Recognition of a Bacterial Phosphopantetheine Adenylyltransferase by a Nanobody

The surface covered by this nanobody lies on a bacterial phosphopantetheine adenylyltransferase, an enzyme of coenzyme A biosynthesis. It consists of one face of a helix, the β-strand beside it and parts of the neighboring loops, with charged side chains around a nonpolar center. All structures here are computed rather than measured, so every effect on binding is a prediction.

Target sequence: MSASPLRCEVARLRRTRRASRRAIYPGSFDPVTYGHIDVIERAAHVFDEVIVAVANNIQKKPLFDTRERVAMLLESTKSIKGIRIDVFDGLVIDFAHKNNANVLIRGLRMVSDFEYEFQMALTNRRLAEDIETVFLMPSEGYSFLSSTLIKEAVSLGADVSSFVPEDVAKRLKKRLSSRRRQGA

Starting nanobody sequence: QVQLQESGGGLVQAGGSLRLSCAASGRTSSILAMGWFRQAPGKEREFVATIALYDDDTYYTDSVKGRFTISRDNAKNTVYLQMNSLKPDDTAVYYCAASNSVRYVNIDPSDYQYWGQGTQVTVSS

The predicted pose of the binder on its target:
């Protein structure tokens, strides 16, 4: 049974009236960790749509290129509803405006993160007063995770399978085993 | 920031072949998928084929499966559409498109942020 034009319009208006609360979770994700995934899952419970926004122009040379980071993210989050993965260049606030999102999500792991995140949040507010930064705390078991620490641990031969998805652990081992043999 | 330029269109007899190329320039590292759409006179733009640049997975509309092949050259940021066994019904303007967003498979025009100017393909009987 097809809906009448009016009923179709009302149904569309109802969806628009309950418009998505859309948030941006930006990061390098080089690579994604269980800490990142935990924040994504928590954000998906708070917001109707979460855009996991992979930064393309990282000042430091990343271990994995942008498409590799997206592939790992997509595999790691395939069971999480209400998310999509985008790549962005330039200022995150410009990306947020283009996507009609007024919330930036940041993971806040430890007190040592606070200074950097505070400065970034203030900078973004000065550049776009209509965009708010929301901090989400990962679960206690993941509060110490960082991509940098995990990369260092793998380069020293550690098993990081409890900190990153299995696919990510395999890619780390393959990538950093070559560097270790070369003395990098 | 991304510019797309198609080439390779033209006139061909039914049963013949053409190869379309789409060269991407600008900030191409942000592109996650590239695809081809086509628009015949008086019709809406329709999906033809897409390739995911993060894993090279491909998807085709049913009417071109087995005849068309999408592929890419990593070194040149170029995507190709090999079109074999062409039929008069394949006559259309073919558009290259690129996307910096993914969920699964990008088959809707709204999934694509960047578009080329189009290249005419005409298949004569």
């Amino acid at each position: 049974m097809s809906a009448s034009p009016l009923r179709c319009e009302v149904a569309r208006l109802r969806r628009t009236r309950r418009a998505s609360r859309r948030a941006i979770y930006p990061g390098s994700f080089d690579p994604v960790t269980y800490g990142h995934i935990d924040v994504i899952e928590r954000a998906a419970h708070v917001f109707d749509e979460v855009i996991v926004a992979v930064a393309n122009n990282i000042q430091k040379k990343p271990l994995f290129d942008t498409r590799e980071r997206v592939a790992m993210l997509l595999e790691s989050t395939k069971s999480i509803k209400g998310i999509r993965i985008d790549v962005f260049d330039g200022l995150v606030i410009d990306f947020a405006h283009k996507n009609n999102a007024n919330v930036l999500i940041r993971g806040l792991r430890m007190v040592s993160d606070f200074e950097y995140e505070f400065q970034m949040a203030l900078t973004n507010r000065r550049l776009a007063e209509d965009i708010e930064t929301v901090f989400l705390m990962p679960s206690e078991g993941y509060s110490f995770l960082s991509s940098t620490l995990i990369k260092e641990a793998v380069s020293l031969g550690a098993d990081v399978s409890s900190f990153v998805p299995e696919d990510v652990a395999k890619r780390l081992k393959k990538r950093l085993s070559s560097r270790r043999r070369q003395g990098a | 920031q991304v510019q797309l330029q198609e080439s390779g269109g033209g006139l061909v007899q039914a049963g013949g072949s053409l190869r379309l190329s789409c060269a991407a320039s600008g900030r191409t590292s942000s592109i996650l998928a590239m695809g081809w759409f086509r628009q015949a006179p008086g019709k809406e733009r329709e999906f033809v084929a897409t390739i995911a640049l993060y894993d090279d997975d491909t998807y085709y509309t049913d009417s071109v499966k087995g005849r068309f092949t999408i592929s890419r050259d990593n070194a040149k940021n170029t995507v190709y559409l090999q079109m074999n066994s062409l039929k008069p019904d394949d006559t259309a303007v073919y558009y290259c498109a690129a996307s910096n967003s993914v969920r699964y498979v990008n088959i809707d025009p709204s999934d694509y942020q960047y578009w080329g100017q189009g290249t005419q393909v005409t298949v004569s009987s």

Residues are numbered sequentially along each chain, without an antibody numbering scheme. In the starting model, the binder's CDR1 loop reaches the target's Asn56, Arg67, Val70 and Val87. CDR2 lies against the helix at Arg67, Ala71 and Leu74, while CDR3 runs along the target strand from Arg84 to Val87. Each trial makes one or more replacements in the binder and is compared with the reference, the best design up to that point.

The first trial, Tyr54His, underperforms in silico. In the reference, this CDR2 tyrosine rests against the target's Arg67, Ala71 and Leu74. The histidine variant cannot be placed on the target with confidence, so its contacts are unknown. A smaller, more polar ring probably covers this largely nonpolar stretch of helix less well, and tyrosine stays.

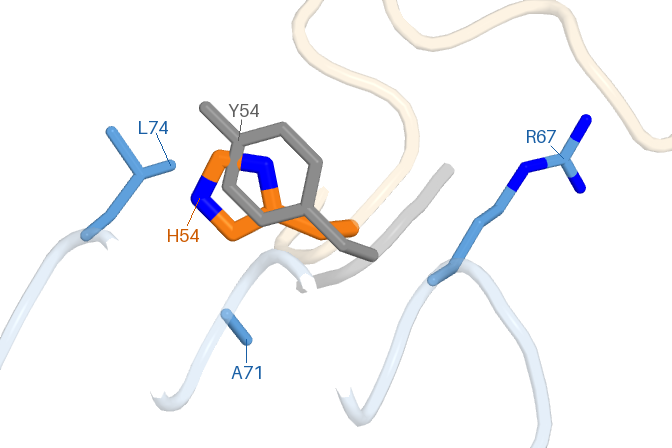
Tyr54His beside the target's Arg67, Ala71 and Leu74, with the old side chain in gray, the new one in orange and target residues in blue. The close-ups each come from a single predicted structure, whose polar contacts are dashed; the description keeps to bonds found in a majority of the models.

Asn100Arg + Val102Tyr + Arg103Lys is predicted to bind far more weakly. All three positions lie in CDR3. Asn100 and Val102 form main-chain hydrogen bonds with the target's Val87 and Ile85, much as paired β-strands do, and Arg103 makes a salt bridge with the target's Glu49. The variant has no reliable binding geometry. Bulkier side chains may disturb the pairing and lysine may serve the salt bridge poorly, but the effects cannot be separated. None of the three is kept.

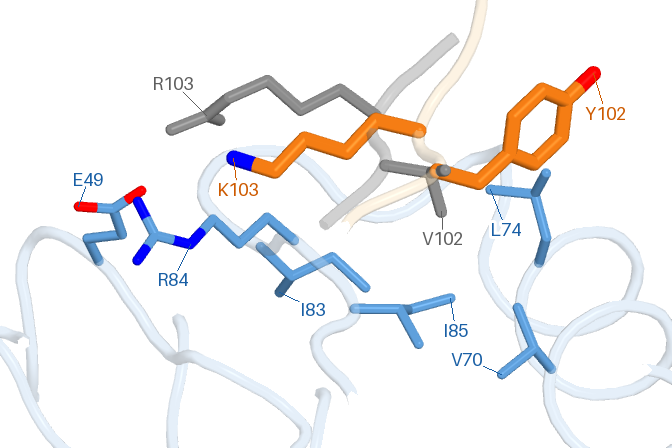
Arg103Lys and Val102Tyr, laid onto the earlier design's pose, with target residues including Glu49, Leu74, Arg84 and Ile85.

For Ser29Thr + Tyr54Gly + Tyr104Glu, the predicted effect is strongly negative. In the reference, Ser29 of CDR1 hydrogen-bonds to the target's Asn56, Tyr54 covers the helix, and Tyr104 of CDR3 only grazes the target's Lys78. The modeled placement of the variant is too uncertain to interpret. Glycine removes the whole side chain at position 54, a plausible cause of the loss, although the other replacements may contribute. The reference is unchanged.

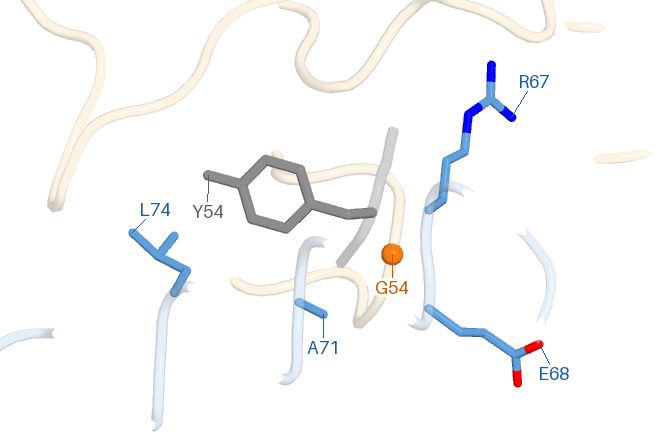
Tyr54Gly with the target's Arg67, Glu68, Ala71 and Leu74.

Ser30Asn scores about the same as the reference. The CDR1 serine lies against the target's Val87. Asparagine keeps that contact, leans on Asn56 and forms hydrogen bonds with Asn56 and Asp89 in the target's loops. An amide suits these polar partners, yet the added bonds bring no clear gain, perhaps because they only take the place of bonds to water. Serine is retained.

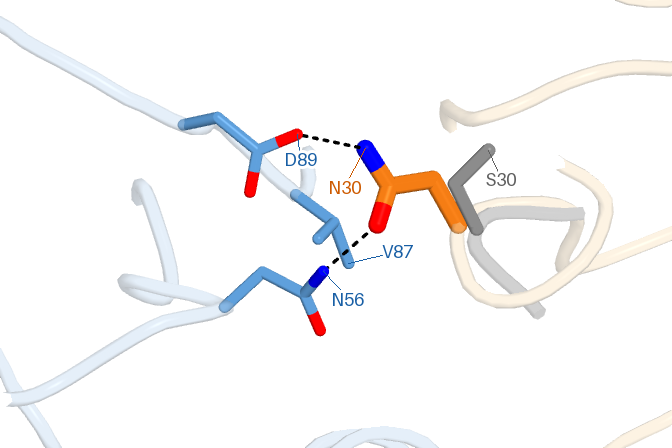
Ser30Asn, with the old binder laid onto the new pose, among the target's Asn56, Val87 and Asp89.

Val102Phe + Tyr104Ala is expected to be a much weaker binder. Val102 pairs through its main chain with the target's Ile85, while Tyr104 makes only a glancing contact with Lys78. No dependable complex emerges for the variant. As in the second trial, an aromatic ring at position 102 accompanies a large loss, which suggests that space is limited there, though neither trial tests the ring alone. Both replacements are dropped.

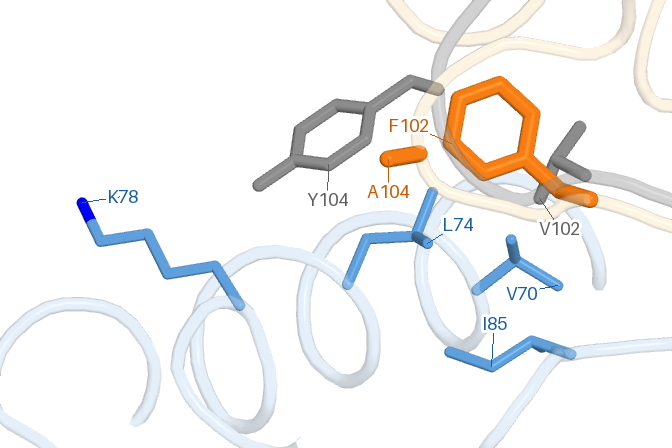
Val102Phe and Tyr104Ala with the target's Val70, Leu74, Lys78 and Ile85.

Leu32Ile is superior by the score. Both leucine and isoleucine at this CDR1 position sit against the target's Val70 and Val87, a nonpolar patch where helix meets strand. Because the partners are the same, the contacts do not explain the gain. Isoleucine branches closer to the main chain and may fit the patch more closely or steady the loop. This variant becomes the reference.

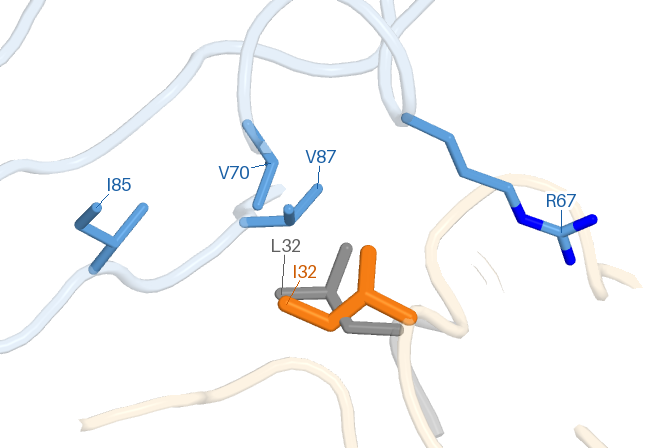
Leu32Ile with the target's Arg67, Val70, Ile85 and Val87.

Tyr104Arg is predicted to bind more tightly. Neither the tyrosine in the current reference nor the new arginine holds a persistent contact with the target, so the models offer no direct explanation. The replacement puts a flexible, charged side chain in place of an aromatic one at the edge of the interface. Arg104 is carried forward together with Ile32.

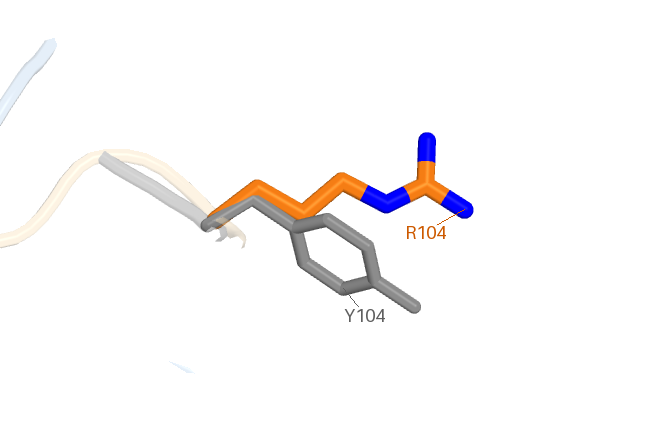
Tyr104Arg, with no target residue close enough to be drawn.

Tyr54His + Arg103Lys underperforms by a wide margin in silico. Tyr54 now spans the target's Arg67, Val70, Ala71 and Leu74, whereas histidine reaches only Ala71 and Leu74. Lys103 still lies against the target's Arg84, close to its like charge, but lacks the salt bridge that arginine makes with Glu49. The binder's Ser101 also loses a hydrogen bond to Arg84. Histidine was already unfavorable alone, and the shorter lysine probably adds to the loss by keeping a repulsion without the compensating attraction. The pair is discarded.

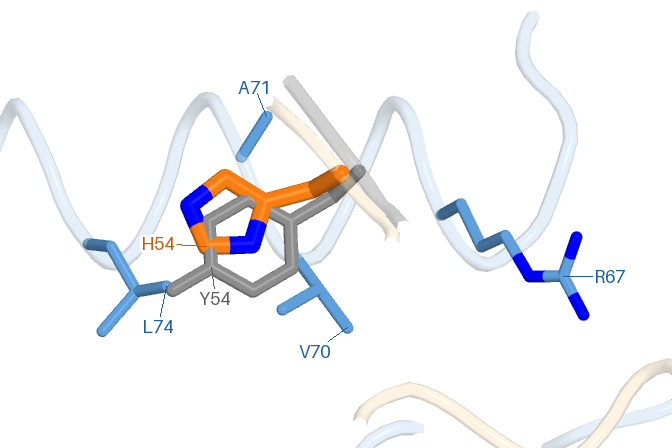
Tyr54His with the target's Arg67, Val70, Ala71 and Leu74.

The predicted effect of Tyr54Pro + Ser101Lys is also strongly negative. Tyr54 covers the helix, and Ser101 in CDR3 hydrogen-bonds to the target's Arg84 and Asp86. The variant finds no well-defined position on the target. Proline offers little surface and constrains the loop, while lysine brings a long, positive side chain toward Arg84, so either could be responsible. The reference stands.

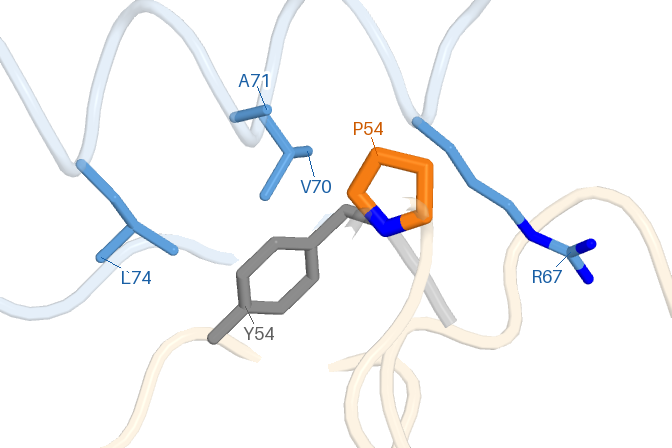
Tyr54Pro, laid onto the earlier design's pose, with the target's Arg67, Val70, Ala71 and Leu74.

Ser30Asp + Tyr54Glu is far inferior by the score. Ser30 only brushes the target's Asn56, Val87 and Asp89 in this reference, while Tyr54 lies across the helix. The variant's contacts cannot be assigned with confidence. Aspartate would face the like charge of Asp89, and glutamate would put a charge against nonpolar helix residues, a cost that nearby Arg67 may not offset. Neither is adopted.

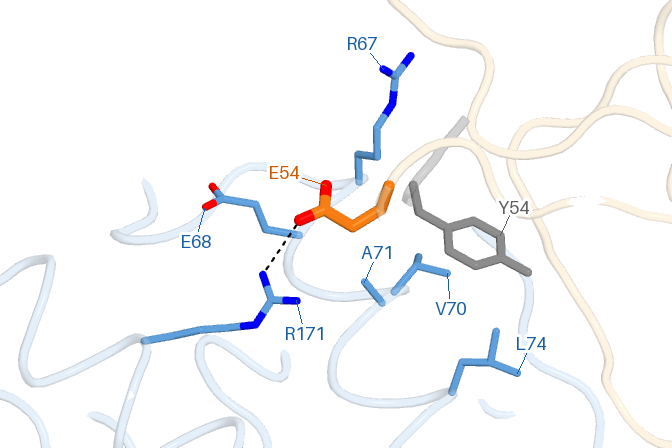
Tyr54Glu with target residues including Arg67, Glu68, Val70, Ala71 and Leu74.

Ser30Arg + Tyr54Trp is expected to be a much weaker binder as well. The light contacts of Ser30 and the helix packing of Tyr54 give way to an uncertain pose. In principle arginine could pair with the target's Asp89 and tryptophan could cover the helix, but one or both may be too large for the space available. Serine and tyrosine remain.

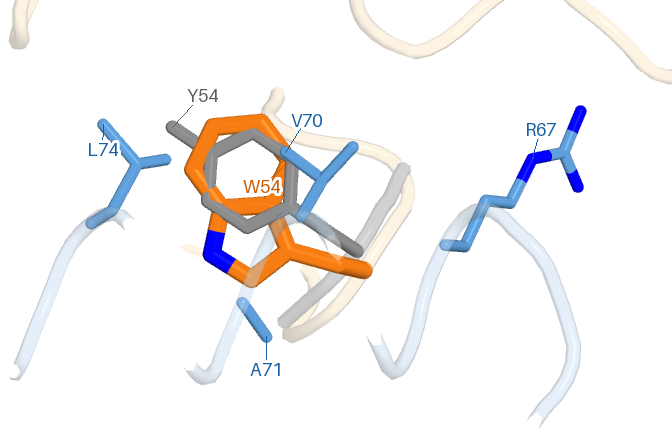
Tyr54Trp with the target's Arg67, Val70, Ala71 and Leu74.

Ser30Asn + Val102Thr outperforms the reference in silico. Where serine made only marginal contacts, Asn30 hydrogen-bonds to the target's Asn56 and Asp89 and rests on Val87. Threonine, similar to valine in size and shape, preserves the contact with Leu74 and the main-chain bond to Ile85. The binder's Arg103 also comes near the like charge of the target's Arg22. Ser30Asn was neutral on an earlier reference and Val102Thr is not tested alone, so the gain belongs to the pair. Both enter the reference.

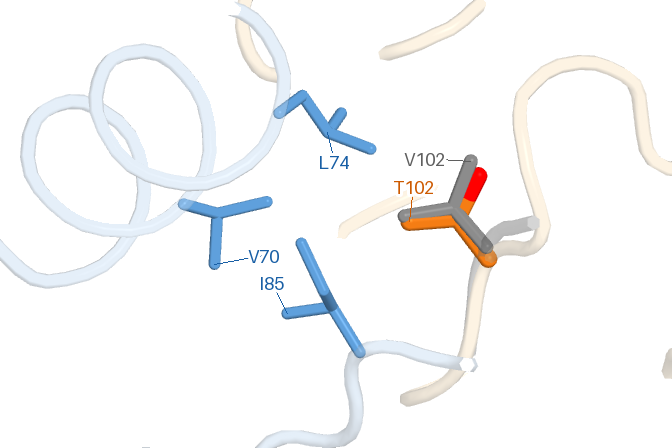
Val102Thr with the target's Val70, Leu74 and Ile85.

Ser101Tyr is predicted to bind much more weakly. The serine hydroxyl hydrogen-bonds to the target's Arg84 and Asp86. Tyrosine lies against the same residues but bonds to neither, presumably because its hydroxyl sits too far from the main chain. As a single replacement, it gives direct evidence that ring packing is a poor substitute for these short-range polar interactions in the model. Ser101 is kept.

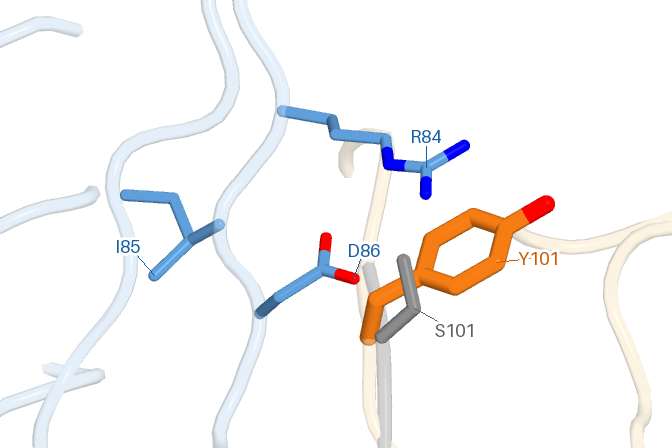
Ser101Tyr with the target's Arg84, Ile85 and Asp86.

Thr102Ser leaves the predicted binding essentially unchanged. Serine, like threonine, touches the target's Leu74 and keeps the main-chain bond to Ile85. The extra methyl group thus appears dispensable, consistent with a position that works mainly through its backbone and accepts several small side chains. Threonine stays in the reference.

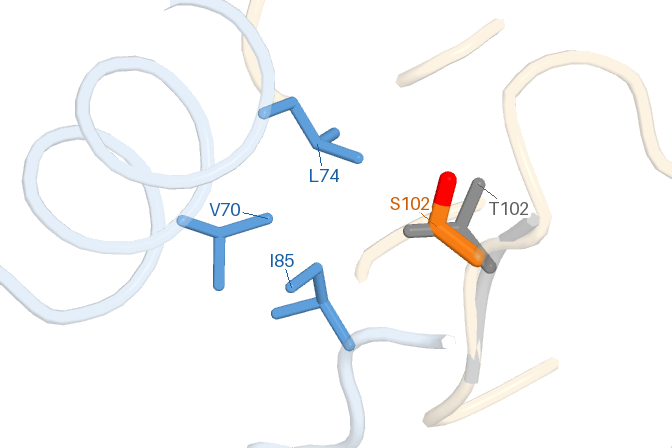
Thr102Ser with the target's Val70, Leu74 and Ile85.

Asn100His + Arg104Val is far inferior by the score. Histidine preserves the main-chain pairing with the target's Val87 but loses asparagine's additional bond to that backbone. It bonds to Asp86 instead, and the binder's Ser101 loses its own bond to that residue. Arg104, which in this reference lies on the target's Leu74 and bonds to the backbone of Thr77, becomes a valine with no lasting contact. Arg103 moves away from the target's Arg22, but any relief of repulsion seems outweighed by the losses. The pair is not kept.

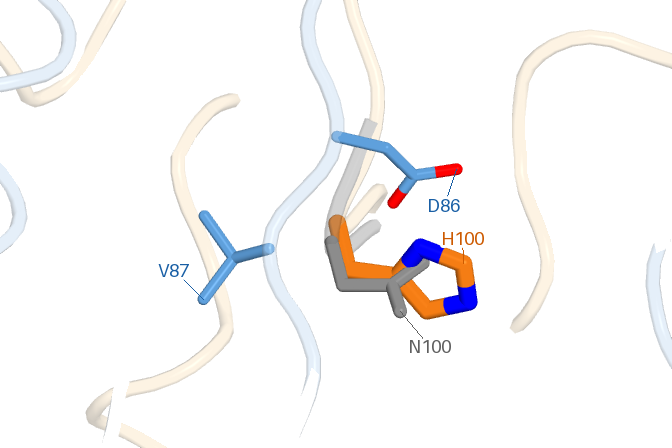
Asn100His with the target's Asp86 and Val87.

For Thr28Val + Ala33Val + Asp57Lys, the predicted effect is positive. Position 28 in CDR1 only skims the target's Arg67, whether as threonine or valine. Position 33 in CDR1 and position 57 in CDR2 make no stable contact before or after. The contacts therefore do not account for the gain, which might arise from loop conformation or overall charge and cannot be assigned to any one replacement. All three join the reference.

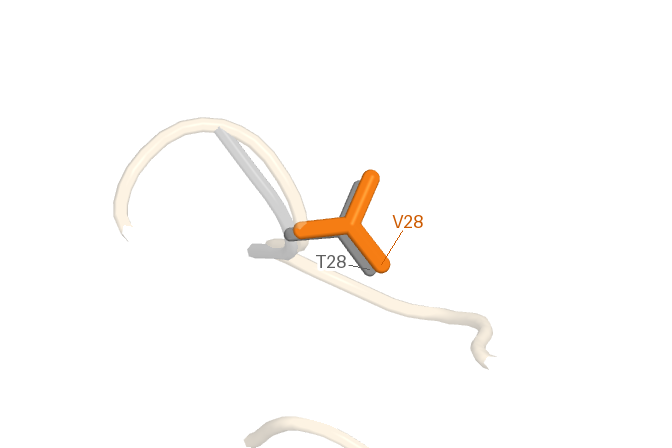
Thr28Val, with no target residue close enough to be drawn.

Arg27Lys makes no appreciable difference in silico. The CDR1 arginine forms a salt bridge with the target's Asp89, and lysine keeps that bridge while also lying against the aspartate. Either positive side chain appears adequate here, in contrast to position 103, where lysine lost its bridge. Arginine is retained.

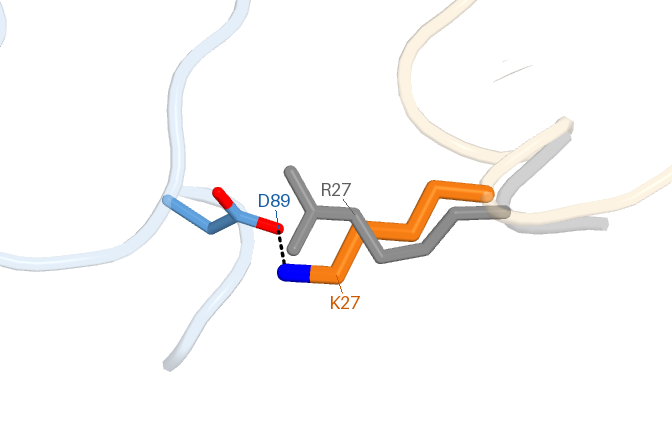
Arg27Lys with the target's Asp89.

Asn100Glu + Arg103Trp is expected to be a far weaker binder. Glutamate keeps the main-chain pairing with the target's Val87 and gains a salt bridge with its Lys98, but loses asparagine's additional bond to the Val87 backbone. Tryptophan rests on Glu49 and Arg84, removing both the repulsion from Arg22 and Arg84 and the salt bridge to Glu49. The binder's Ser101 now touches Arg84 without bonding to it, and Thr102 gains contact with Ile85. The new contacts apparently do not repay the lost polar bonds, and the reference stays.

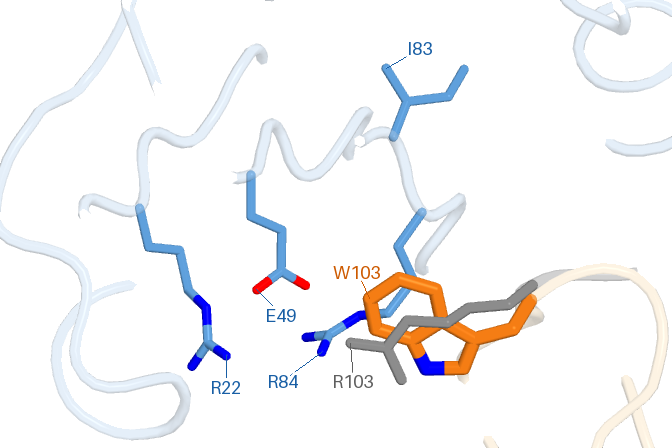
Arg103Trp with the target's Arg22, Glu49, Ile83 and Arg84.

The best design overall carries Thr28Val + Ser30Asn + Leu32Ile + Ala33Val + Asp57Lys + Val102Thr + Tyr104Arg. Its interface is modeled with confidence, and it is predicted to bind far more tightly than the starting nanobody.

Final nanobody sequence: QVQLQESGGGLVQAGGSLRLSCAASGRVSNIIVMGWFRQAPGKEREFVATIALYDDKTYYTDSVKGRFTISRDNAKNTVYLQMNSLKPDDTAVYYCAASNSTRRVNIDPSDYQYWGQGTQVTVSS

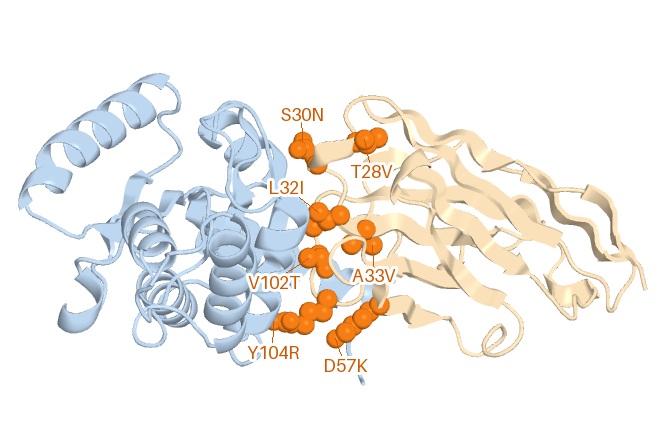
The final complex, with the target in pale blue, the binder in pale orange and the side chains that differ from the start as orange spheres.

Against this target, the predictions favor a CDR3 that pairs with the strand at Ile85 and Val87 and carries compact side chains along the pairing. That means asparagine at binder position 100, serine at 101 to bond with the target's Arg84 and Asp86, and threonine or serine at 102. Arginine is favored at 103, where it reaches the target's Glu49 despite nearby positive charges, and at 104, where in the final model it rests on Leu74 and Lys78 and bonds to the backbone of Leu74 and Thr77.

The nonpolar center is best served in the models by tyrosine at binder position 54, lying across the helix, and isoleucine at 32, against the target's Val70 and Val87. At the rim, arginine or lysine at 27 pairs with the target's Asp89, serine at 29 bonds to Asn56, and asparagine at 30 can reach both. The predictions argue against replacing Tyr54, placing bulky residues at 100 to 102, or giving up the salt bridge of Arg103, although much of that evidence comes from combined replacements.